# Nanobody variants against an actinomycete nucleotidyl transferase domain protein

The starting design was a nanobody (VHH) that lay across a helix and a neighbouring strand of its target, a polymerase nucleotidyl transferase domain-containing protein from Actinomycetes. Every structure here was predicted, and every binding outcome was computed from those models rather than measured.

Target sequence, possibly a single domain of the protein: MTTAAFPTSLHRTVLEVVLTELRADPDVRGVLLSGSLARGTGRPDSDLDVLVVTALDPVRRAPWRSRRRPLPVDLVPRTAEQWRSCFAPHRVGDESWGYAFLDGVPLHDPDGAVAELIADAAAIHAGYRTPAPVKAHYAELWTHVVPKMQAVRQRGDPVETGWAAAVMTNELLRTLWAANDLPNPSLDLGTCQRHLDDLKAPAGATDLMRAVLRAAPRDALRLQLELVADVLPLLAARDAAPPPPGAKGGAYR

Starting nanobody: EVQLVESGGGVVQPGGSLRLSCAASGFTRPSPVMYWYRQAAGIERELIAYIKRDGTTYYVDSVKGRFTISRDNSENTMYLQMNSLRAEDTGLYYCARYPGGEGGIVLPGERWKHWGQGTLVTVSS

Backbone model:
Amino acid sequence: MTTAAFPTSLHRTVLEVVLTELRADPDVRGVLLSGSLARGTGRPDSDLDVLVVTALDPVRRAPWRSRRRPLPVDLVPRTAEQWRSCFAPHRVGDESWGYAFLDGVPLHDPDGAVAELIADAAAIHAGYRTPAPVKAHYAELWTHVVPKMQAVRQRGDPVETGWAAAVMTNELLRTLWAANDLPNPSLDLGTCQRHLDDLKAPAGATDLMRAVLRAAPRDALRLQLELVADVLPLLAARDAAPPPPGAKGGAYR
Amino acid sequence: EVQLVESGGGVVQPGGSLRLSCAASGFTRPSPVMYWYRQAAGIERELIAYIKRDGTTYYVDSVKGRFTISRDNSENTMYLQMNSLRAEDTGLYYCARYPGGEGGIVLPGERWKHWGQGTLVTVSS
Repeated sequence: MTTAAFPTSLHRTVLEVVLTELRADPDVRGVLLSGSLARGTGRPDSDLDVLVVTALDPVRRAPWRSRRRPLPVDLVPRTAEQWRSCFAPHRVGDESWGYAFLDGVPLHDPDGAVAELIADAAAIHAGYRTPAPVKAHYAELWTHVVPKMQAVRQRGDPVETGWAAAVMTNELLRTLWAANDLPNPSLDLGTCQRHLDDLKAPAGATDLMRAVLRAAPRDALRLQLELVADVLPLLAARDAAPPPPGAKGGAYR
Repeated sequence: EVQLVESGGGVVQPGGSLRLSCAASGFTRPSPVMYWYRQAAGIERELIAYIKRDGTTYYVDSVKGRFTISRDNSENTMYLQMNSLRAEDTGLYYCARYPGGEGGIVLPGERWKHWGQGTLVTVSS
């Protein structure tokens, strides 16, 4: 057979054991591999990230027993309806688990529940518009944060600058997707990086954000403040929808 | 054993129409979701439409209003009616499905999505 696509043979072995256990559970309707392994960016130290579609609400069943394993396994169980409800974020800070399904690898799907959820994620994301209160939150956030970060930059203290750049990265990523009427992909940094090309506005946002992610903290903070200045007008522009992703070759592809 | 066979492609002038078919065989139950993708030269395959077992449909904006997807679950066959064709619709059209409903386990590095061979649509002079 072919060489395994896993970072190590242990990853393959542990996943096969987990799948055997999940297939034996009558409550399990489907299993999806997510995270770095599903994206093809797994490393020898990566976790196994596994999404489970259950028949019963996980809150009302006995917790899945922790088992000693040679590497970390992160099992996330939800019913199909619960998963679907996670595909269209409506509050500040909510992320879309739809990205995990769109980027994921179905491992077990006897009744087609995973396939239907993948299709649902695609449709829900395509019709998504960021709620006005979420856009308003980010517009207000930056009125408070920008002056503070300019002061941090002026002082030039390495500890403050490092902390500021990390905080700014997270908030700016969320702001960019919100401004583009896109669901928040902040499940992890790898998901954000995979979907950066979906950002259509402001012009050059994808390239600038890639530069931020690679920069040392002083340079990152400077670029972040530049990008915030460009994105703020978009949070107020409620009638202009960005072009669909991939409709034409974009300047930031 | 599993096969997806596309047909109905051809050469057509802008504004014309074509009807594509996808026959699925080697499956014991209707596919939960069947998809149409297209691939222009030098570009990755892009999703254009899907239809669920219950008839629920989805279309990308670039084809919405011009294309109509349908399926016949008793024959496990899917169709794509393409109207008002444009030059940018030129490409190789694939039908696809996930293996759901067949009870398989798919490991990373194995095919978890079944593809047809494609049918070529050319919109041009």

Residues are numbered sequentially along each chain, without an antibody numbering scheme.

CDR1 and CDR2 followed the target helix that carries A115 through A126. Binder P32 rested on target G112 and A115, and binder V33 on A115, E116 and A119. Further along, binder Y50 covered target A119 and A123 and hydrogen-bonded to the A119 backbone, binder K52 formed a salt bridge with D120, and binder Y58 lay against A123 and A126.

In CDR3, Y98 bridged strand and helix at target P106, A115 and I118, while G101 made a backbone hydrogen bond with target D109. Binder I105 met target L107, binder P108 met F6 and L33, and binder W112 met V105 and P106. This was the first working design.

## V33H

The CDR1 edit V33H sharply reduced predicted binding and was not kept. Valine had fitted against target A115, E116 and A119, whereas the histidine variant could not be placed reliably. Alanines let a partner come very close to a helix, so there was probably little room for a larger, more polar ring.

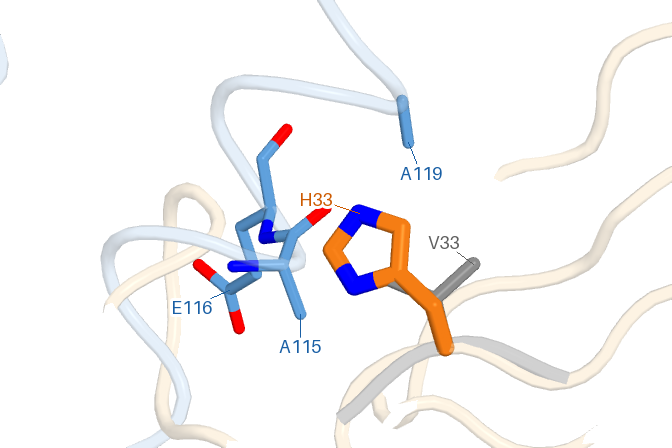
V33H near target A115, E116 and A119, with the variant laid onto the earlier pose, the old side chain in gray, the new one in orange and target residues in blue. Each close-up shows one of several predicted models, with close polar atoms joined by dashes; the description keeps to bonds found in a majority of the models.

## P32L/Y50W/Y58W/G101V

Predicted affinity decreased with P32L/Y50W/Y58W/G101V, and the working design stayed as it was. The edits enlarged side chains facing target G112, A115, A119, A123 and A126, and replaced the glycine whose backbone had bonded to target D109. No dependable pose emerged. The added bulk may have been too much somewhere along this surface, but no single edit could be blamed.

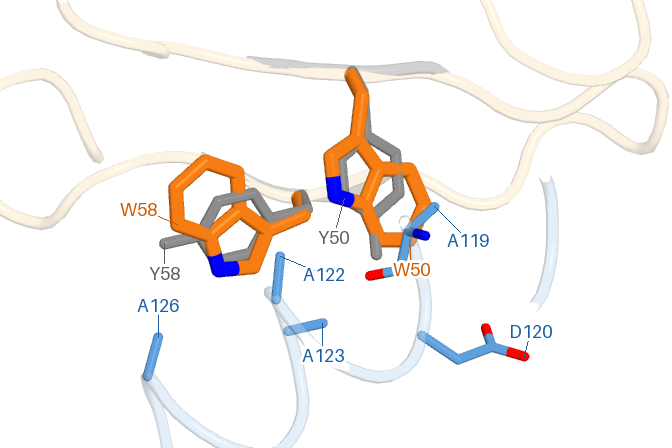
Y50W and Y58W, superimposed on the earlier pose, beside target A119, D120, A122, A123 and A126.

## Y35V/G100Y/G104E/P108V

The combination Y35V/G100Y/G104E/P108V was predicted to diminish binding and was set aside. Of the binder residues replaced, only P108 had been well seated, against target F6 and L33. Binder Y35 had grazed the helix, binder G100 had grazed target D109, and binder G104 had no consistent partner. The variant's placement was uncertain. Replacing glycines and a proline changes which backbone shapes a loop can adopt, so CDR3 may have rearranged, although Y35V could also have contributed.

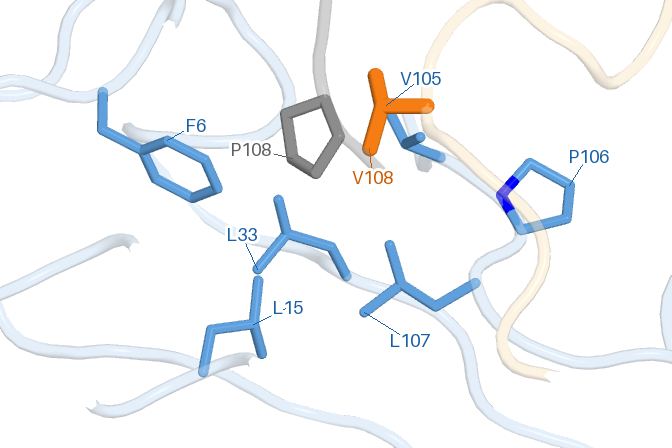
P108V, overlaid on the earlier pose, with target F6, L15, L33, V105, P106 and L107.

## Y58F

With Y58F in CDR2, predicted binding improved, and this variant became the working design. Phenylalanine lay on target A123 and A126 just as tyrosine had, so the contacts alone did not explain the gain. Alanine side chains offer a hydroxyl nothing to bond with, and a wholly nonpolar ring plausibly suited them better.

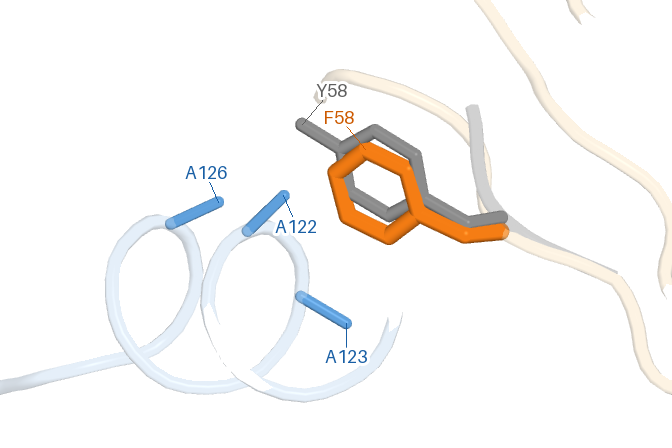
Y58F beside target A122, A123 and A126.

## F58W/G101V/G104F/P108R

Predicted affinity increased with F58W/G101V/G104F/P108R, and all four edits were carried forward. The nanobody shifted on the target, though its W58 still covered A123 and A126. Binder G101 had only brushed target D109 and P110 in the preceding working design, but valine settled onto the target strand at P106, L107 and H108. Binder position 104 went from skimming target R23 to packing against E16 and L19, and binder Y35 gained contact with target A119.

At binder position 108, the proline's contacts with target F6 and L33 gave way to an arginine lying against target R194, despite their like charges. The new nonpolar packing may have outweighed that repulsion, but the edits could not be credited separately. Since W58 and V101 were tolerated here, their earlier decrease alongside P32L and Y50W probably depended on the accompanying edits.

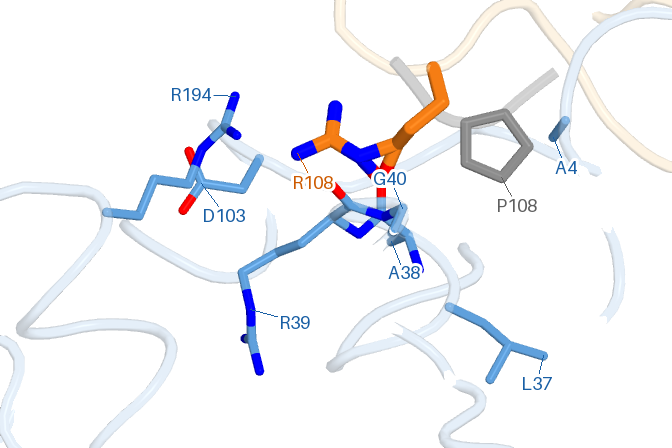
P108R, with the old binder laid onto the new pose, among target A4, L37, A38, R39, G40, D103 and R194.

## R111V

R111V in CDR3 caused a large decrease in predicted affinity and was dropped. The arginine had made only glancing contact with target L102 and I118. Valine just reached target V105, and the pose moved. Such light contacts did not account for so large a loss. The long, polar side chain may have helped hold CDR3 in shape.

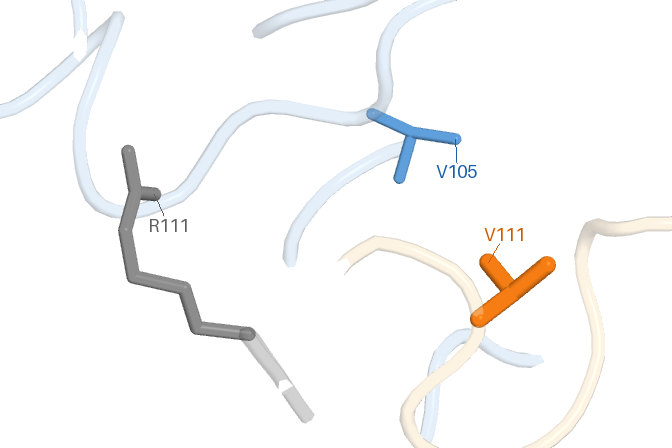
R111V near target V105, with the old binder superimposed on the new pose.

## V106I

Predicted binding was essentially unchanged by V106I in CDR3, so the working design retained valine. That valine had rested on target V105, while isoleucine found no lasting partner. Meanwhile, binder R111 gained a hydrogen bond to the backbone of target G104, which may have offset the lost packing.

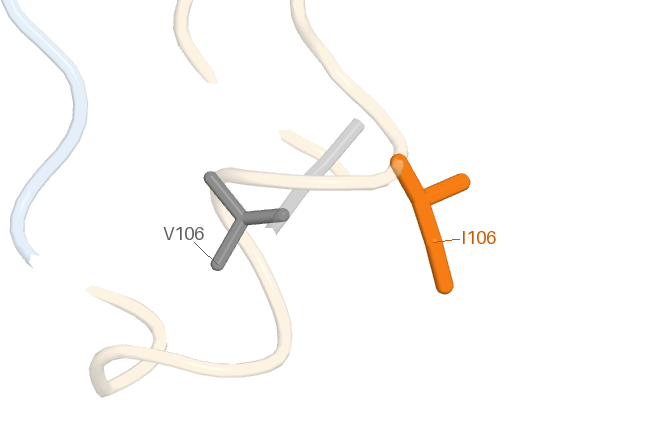
V106I, with the old binder laid onto the new pose and no target residue near enough to be drawn.

## V101I

The CDR3 edit V101I reduced predicted binding and was not adopted. Valine had sat against target P106, L107 and H108, but isoleucine left that patch and merely grazed target D109. Binder Y35 lost its packing on target A119, binder R108 moved away from target R194, and binder L107 picked up target F6. Both side chains are nonpolar and branched near the backbone, so the extra carbon probably spoiled a close fit against the strand.

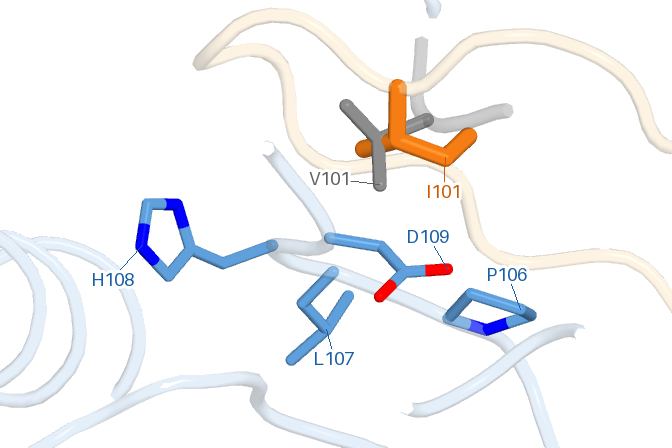
V101I alongside target P106, L107, H108 and D109.

## Y98I/I105L/L107V/R111K

Predicted affinity fell steeply with Y98I/I105L/L107V/R111K, and none of these CDR3 edits was kept. In the working design, binder Y98 had packed against target P106 and A115 and hydrogen-bonded to D109, while binder I105 had lain on target F6 and L15. Binder L107 and R111 had made little or no contact. The variant had no trustworthy pose. Losing the tyrosine's ring and hydroxyl was a plausible cause, but position 111 had already proved sensitive, and the effects could not be separated.

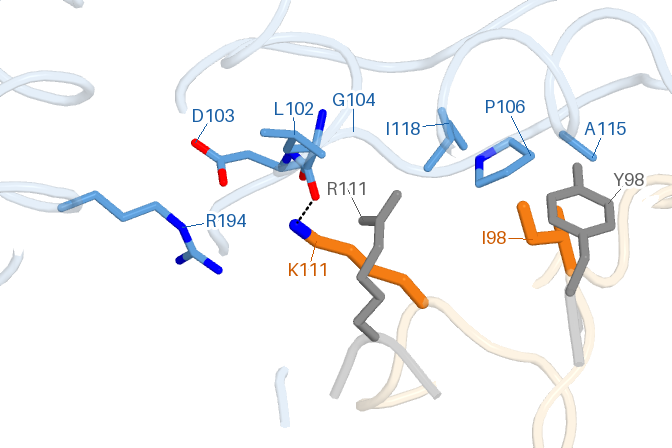
Y98I and R111K with target L102, D103, G104, P106, A115, I118 and R194.

## Y98F

On its own, Y98F was predicted to diminish binding greatly, so tyrosine stayed. The phenylalanine ring still lay on target P106 and A115 and also reached I118, but it could not hydrogen-bond to target D109. The pose shifted, binder V101 came off target P106, and binder R108 drew away from target R194.

The hydroxyl therefore seemed to help fix CDR3 against the strand. The same substitution had been favorable at binder position 58, where the tyrosine had no hydrogen bond with the target to lose.

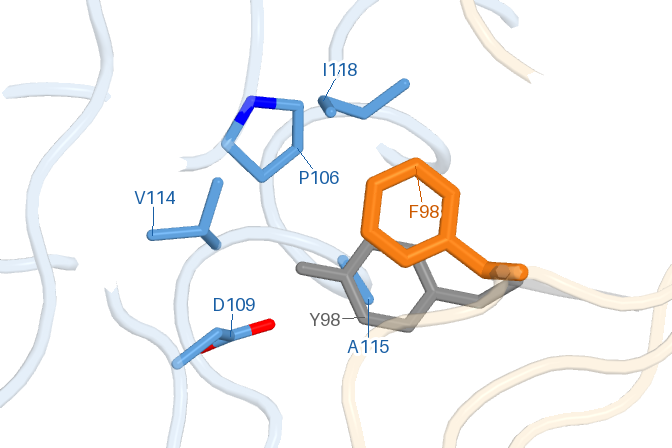
Y98F among target P106, D109, V114, A115 and I118.

## R29Y

R29Y in CDR1 left predicted binding about the same and was not carried forward. Arginine had only skimmed target P110, and tyrosine made no stable contact, as might be expected at the rim of an interface. Binder Y35 lost its packing on target A119, while binder R108 was no longer close to the like charge of target R194. Those changes may have balanced out.

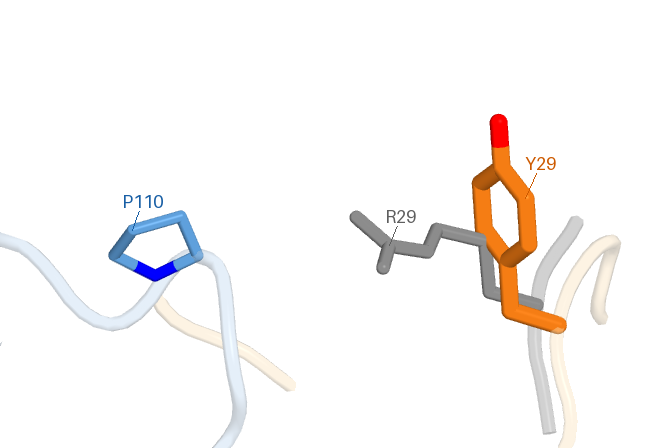
R29Y near target P110.

## Y50R

Predicted binding was much reduced by Y50R in CDR2, and the edit was discarded. Tyrosine had covered target A119 and A123, whereas with arginine the nanobody could not be positioned with any certainty. A charged group is costly to bury against alanine methyls, and nearby target D120 apparently did not compensate.

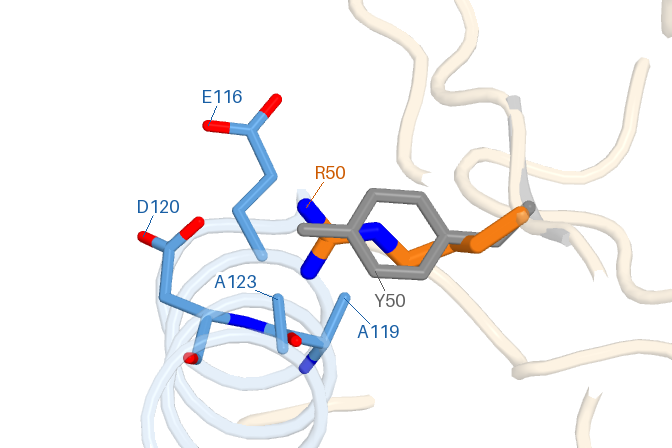
Y50R, laid onto the earlier pose, facing target E116, A119, D120 and A123.

## R108Y

With R108Y in CDR3, predicted affinity decreased, so arginine remained. Tyrosine left target R194 and packed against target A5, L37 and G40 in a shifted pose. Removing a like-charge pairing while adding packing would ordinarily look helpful, so the local contacts did not explain this result.

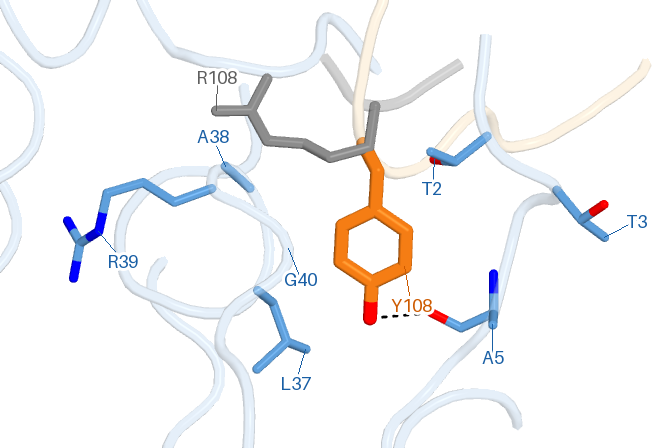
R108Y with target T2, T3, A5, L37, A38, R39 and G40.

## Y50I

Y50I was predicted to boost binding and entered the working design. Isoleucine kept the tyrosine's packing on target A119 and A123. The nanobody framework also joined in, with its E44 forming a salt bridge to target K200 and its L47 resting on target A122. Binder R108 no longer sat near target R194.

A more compact side chain may have let this face of the nanobody settle closer. Unlike arginine at the same position, isoleucine preserved a nonpolar surface against the alanines.

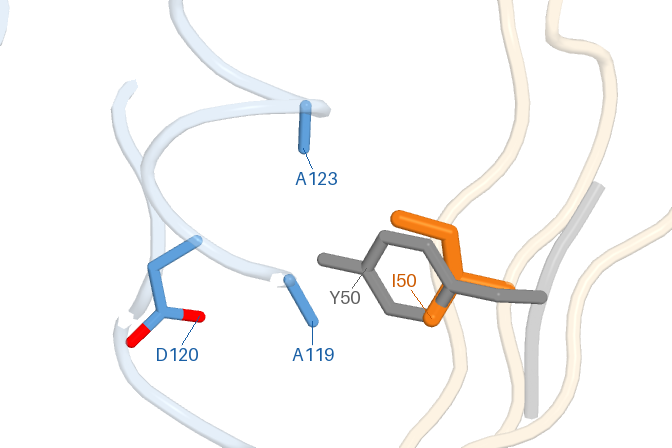
Y50I facing target A119, D120 and A123.

## Y35V

Tried alone, Y35V in CDR1 reduced predicted binding and was not retained. Tyrosine had reached target A119, but the shorter valine made no consistent contact. As the pose shifted, binder Y98 moved onto A119 and gave up target P106, A115 and its hydrogen bond to D109. Binder V101 gained a backbone hydrogen bond with target D109, and binder L107 met target A4, evidently without making up the loss. The ring at binder position 35 probably filled space that helped keep Y98 in place.

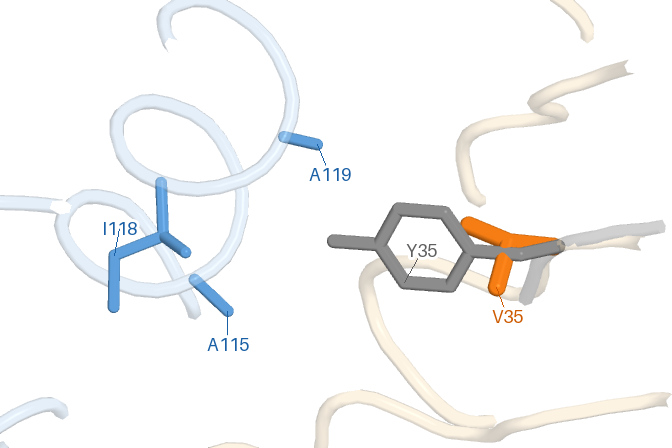
Y35V beside target A115, I118 and A119.

## G100I/V101Y/F104Y/G109Q

The CDR3 edits G100I/V101Y/F104Y/G109Q lowered predicted affinity, and the working design stood. Binder Y101 kept the valine's contacts with target L107 and H108, lost P106, and added hydrogen bonds to target R23 and the L107 backbone. Binder F104 had by now been resting on target L107, but its tyrosine replacement had no regular partner. Nor did binder I100 or Q109, where the glycines had lightly touched the target.

The pose moved, and binder Y98 lost its hydrogen bond to target D109. That loss may have mattered more than the new bonds, although it could not be traced to any one edit.

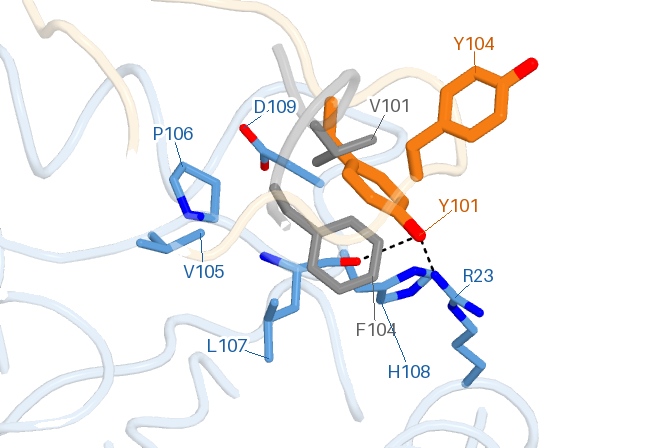
V101Y and F104Y with target R23, V105, P106, L107, H108 and D109.

## The design with Y50I/Y58W/G101V/G104F/P108R

The best design overall differed from the start by Y50I/Y58W/G101V/G104F/P108R. Its predicted binding was greatly improved, and its interface was modelled with confidence.

Final nanobody: EVQLVESGGGVVQPGGSLRLSCAASGFTRPSPVMYWYRQAAGIERELIAIIKRDGTTWYVDSVKGRFTISRDNSENTMYLQMNSLRAEDTGLYYCARYPGVEGFIVLRGERWKHWGQGTLVTVSS

CDR1 and CDR2 still followed the helix, now supported by framework E44 and L47, and binder R53 hydrogen-bonded to the backbone of target D111. In CDR3, V101 and F104 lay on the target strand, L107 packed against target A5, L33 and V105, and R111 bonded to the backbone of target L102 and G104. Some like charges remained close, with binder K52 near target R84 and binder D54 near target E116.

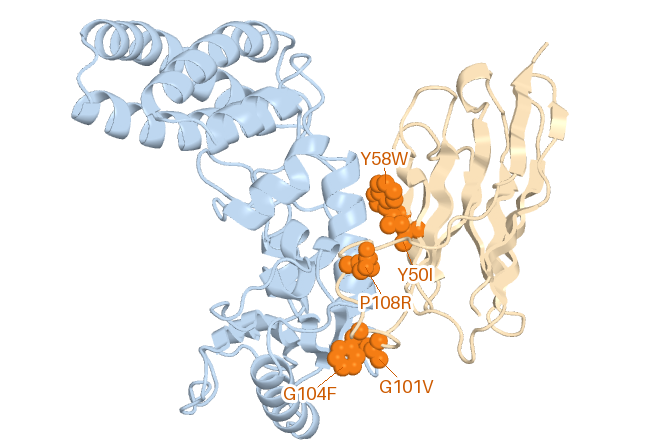
The whole final complex, with the target in pale blue, the binder in pale orange and the side chains that differ from the start as orange spheres.

## What this target wants from a binder

The predictions favored closely fitted, largely nonpolar side chains along the target's alanine-rich helix. On the binder, that meant a small valine at 33, a tyrosine ring at 35, a compact isoleucine at 50, and phenylalanine or tryptophan at 58. Salt bridges from binder K52 to target D120 and from binder E44 to target K200 accompanied this packing, though neither was tested by an edit.

At the target strand, the models favored binder Y98, with its ring between strand and helix and its hydroxyl available to target D109, together with valine at binder position 101. They also preferred arginine to valine at binder position 111 and to tyrosine at 108, for reasons the contacts left unclear. Binder F104 belonged to an improved combination but was never tested alone.

The predictions argued against larger polar or charged groups at binder positions 33 and 50, shortening Y35, removing the Y98 hydroxyl and enlarging V101. New contacts elsewhere did not improve predicted binding in any variant that lost the bond between binder Y98 and target D109.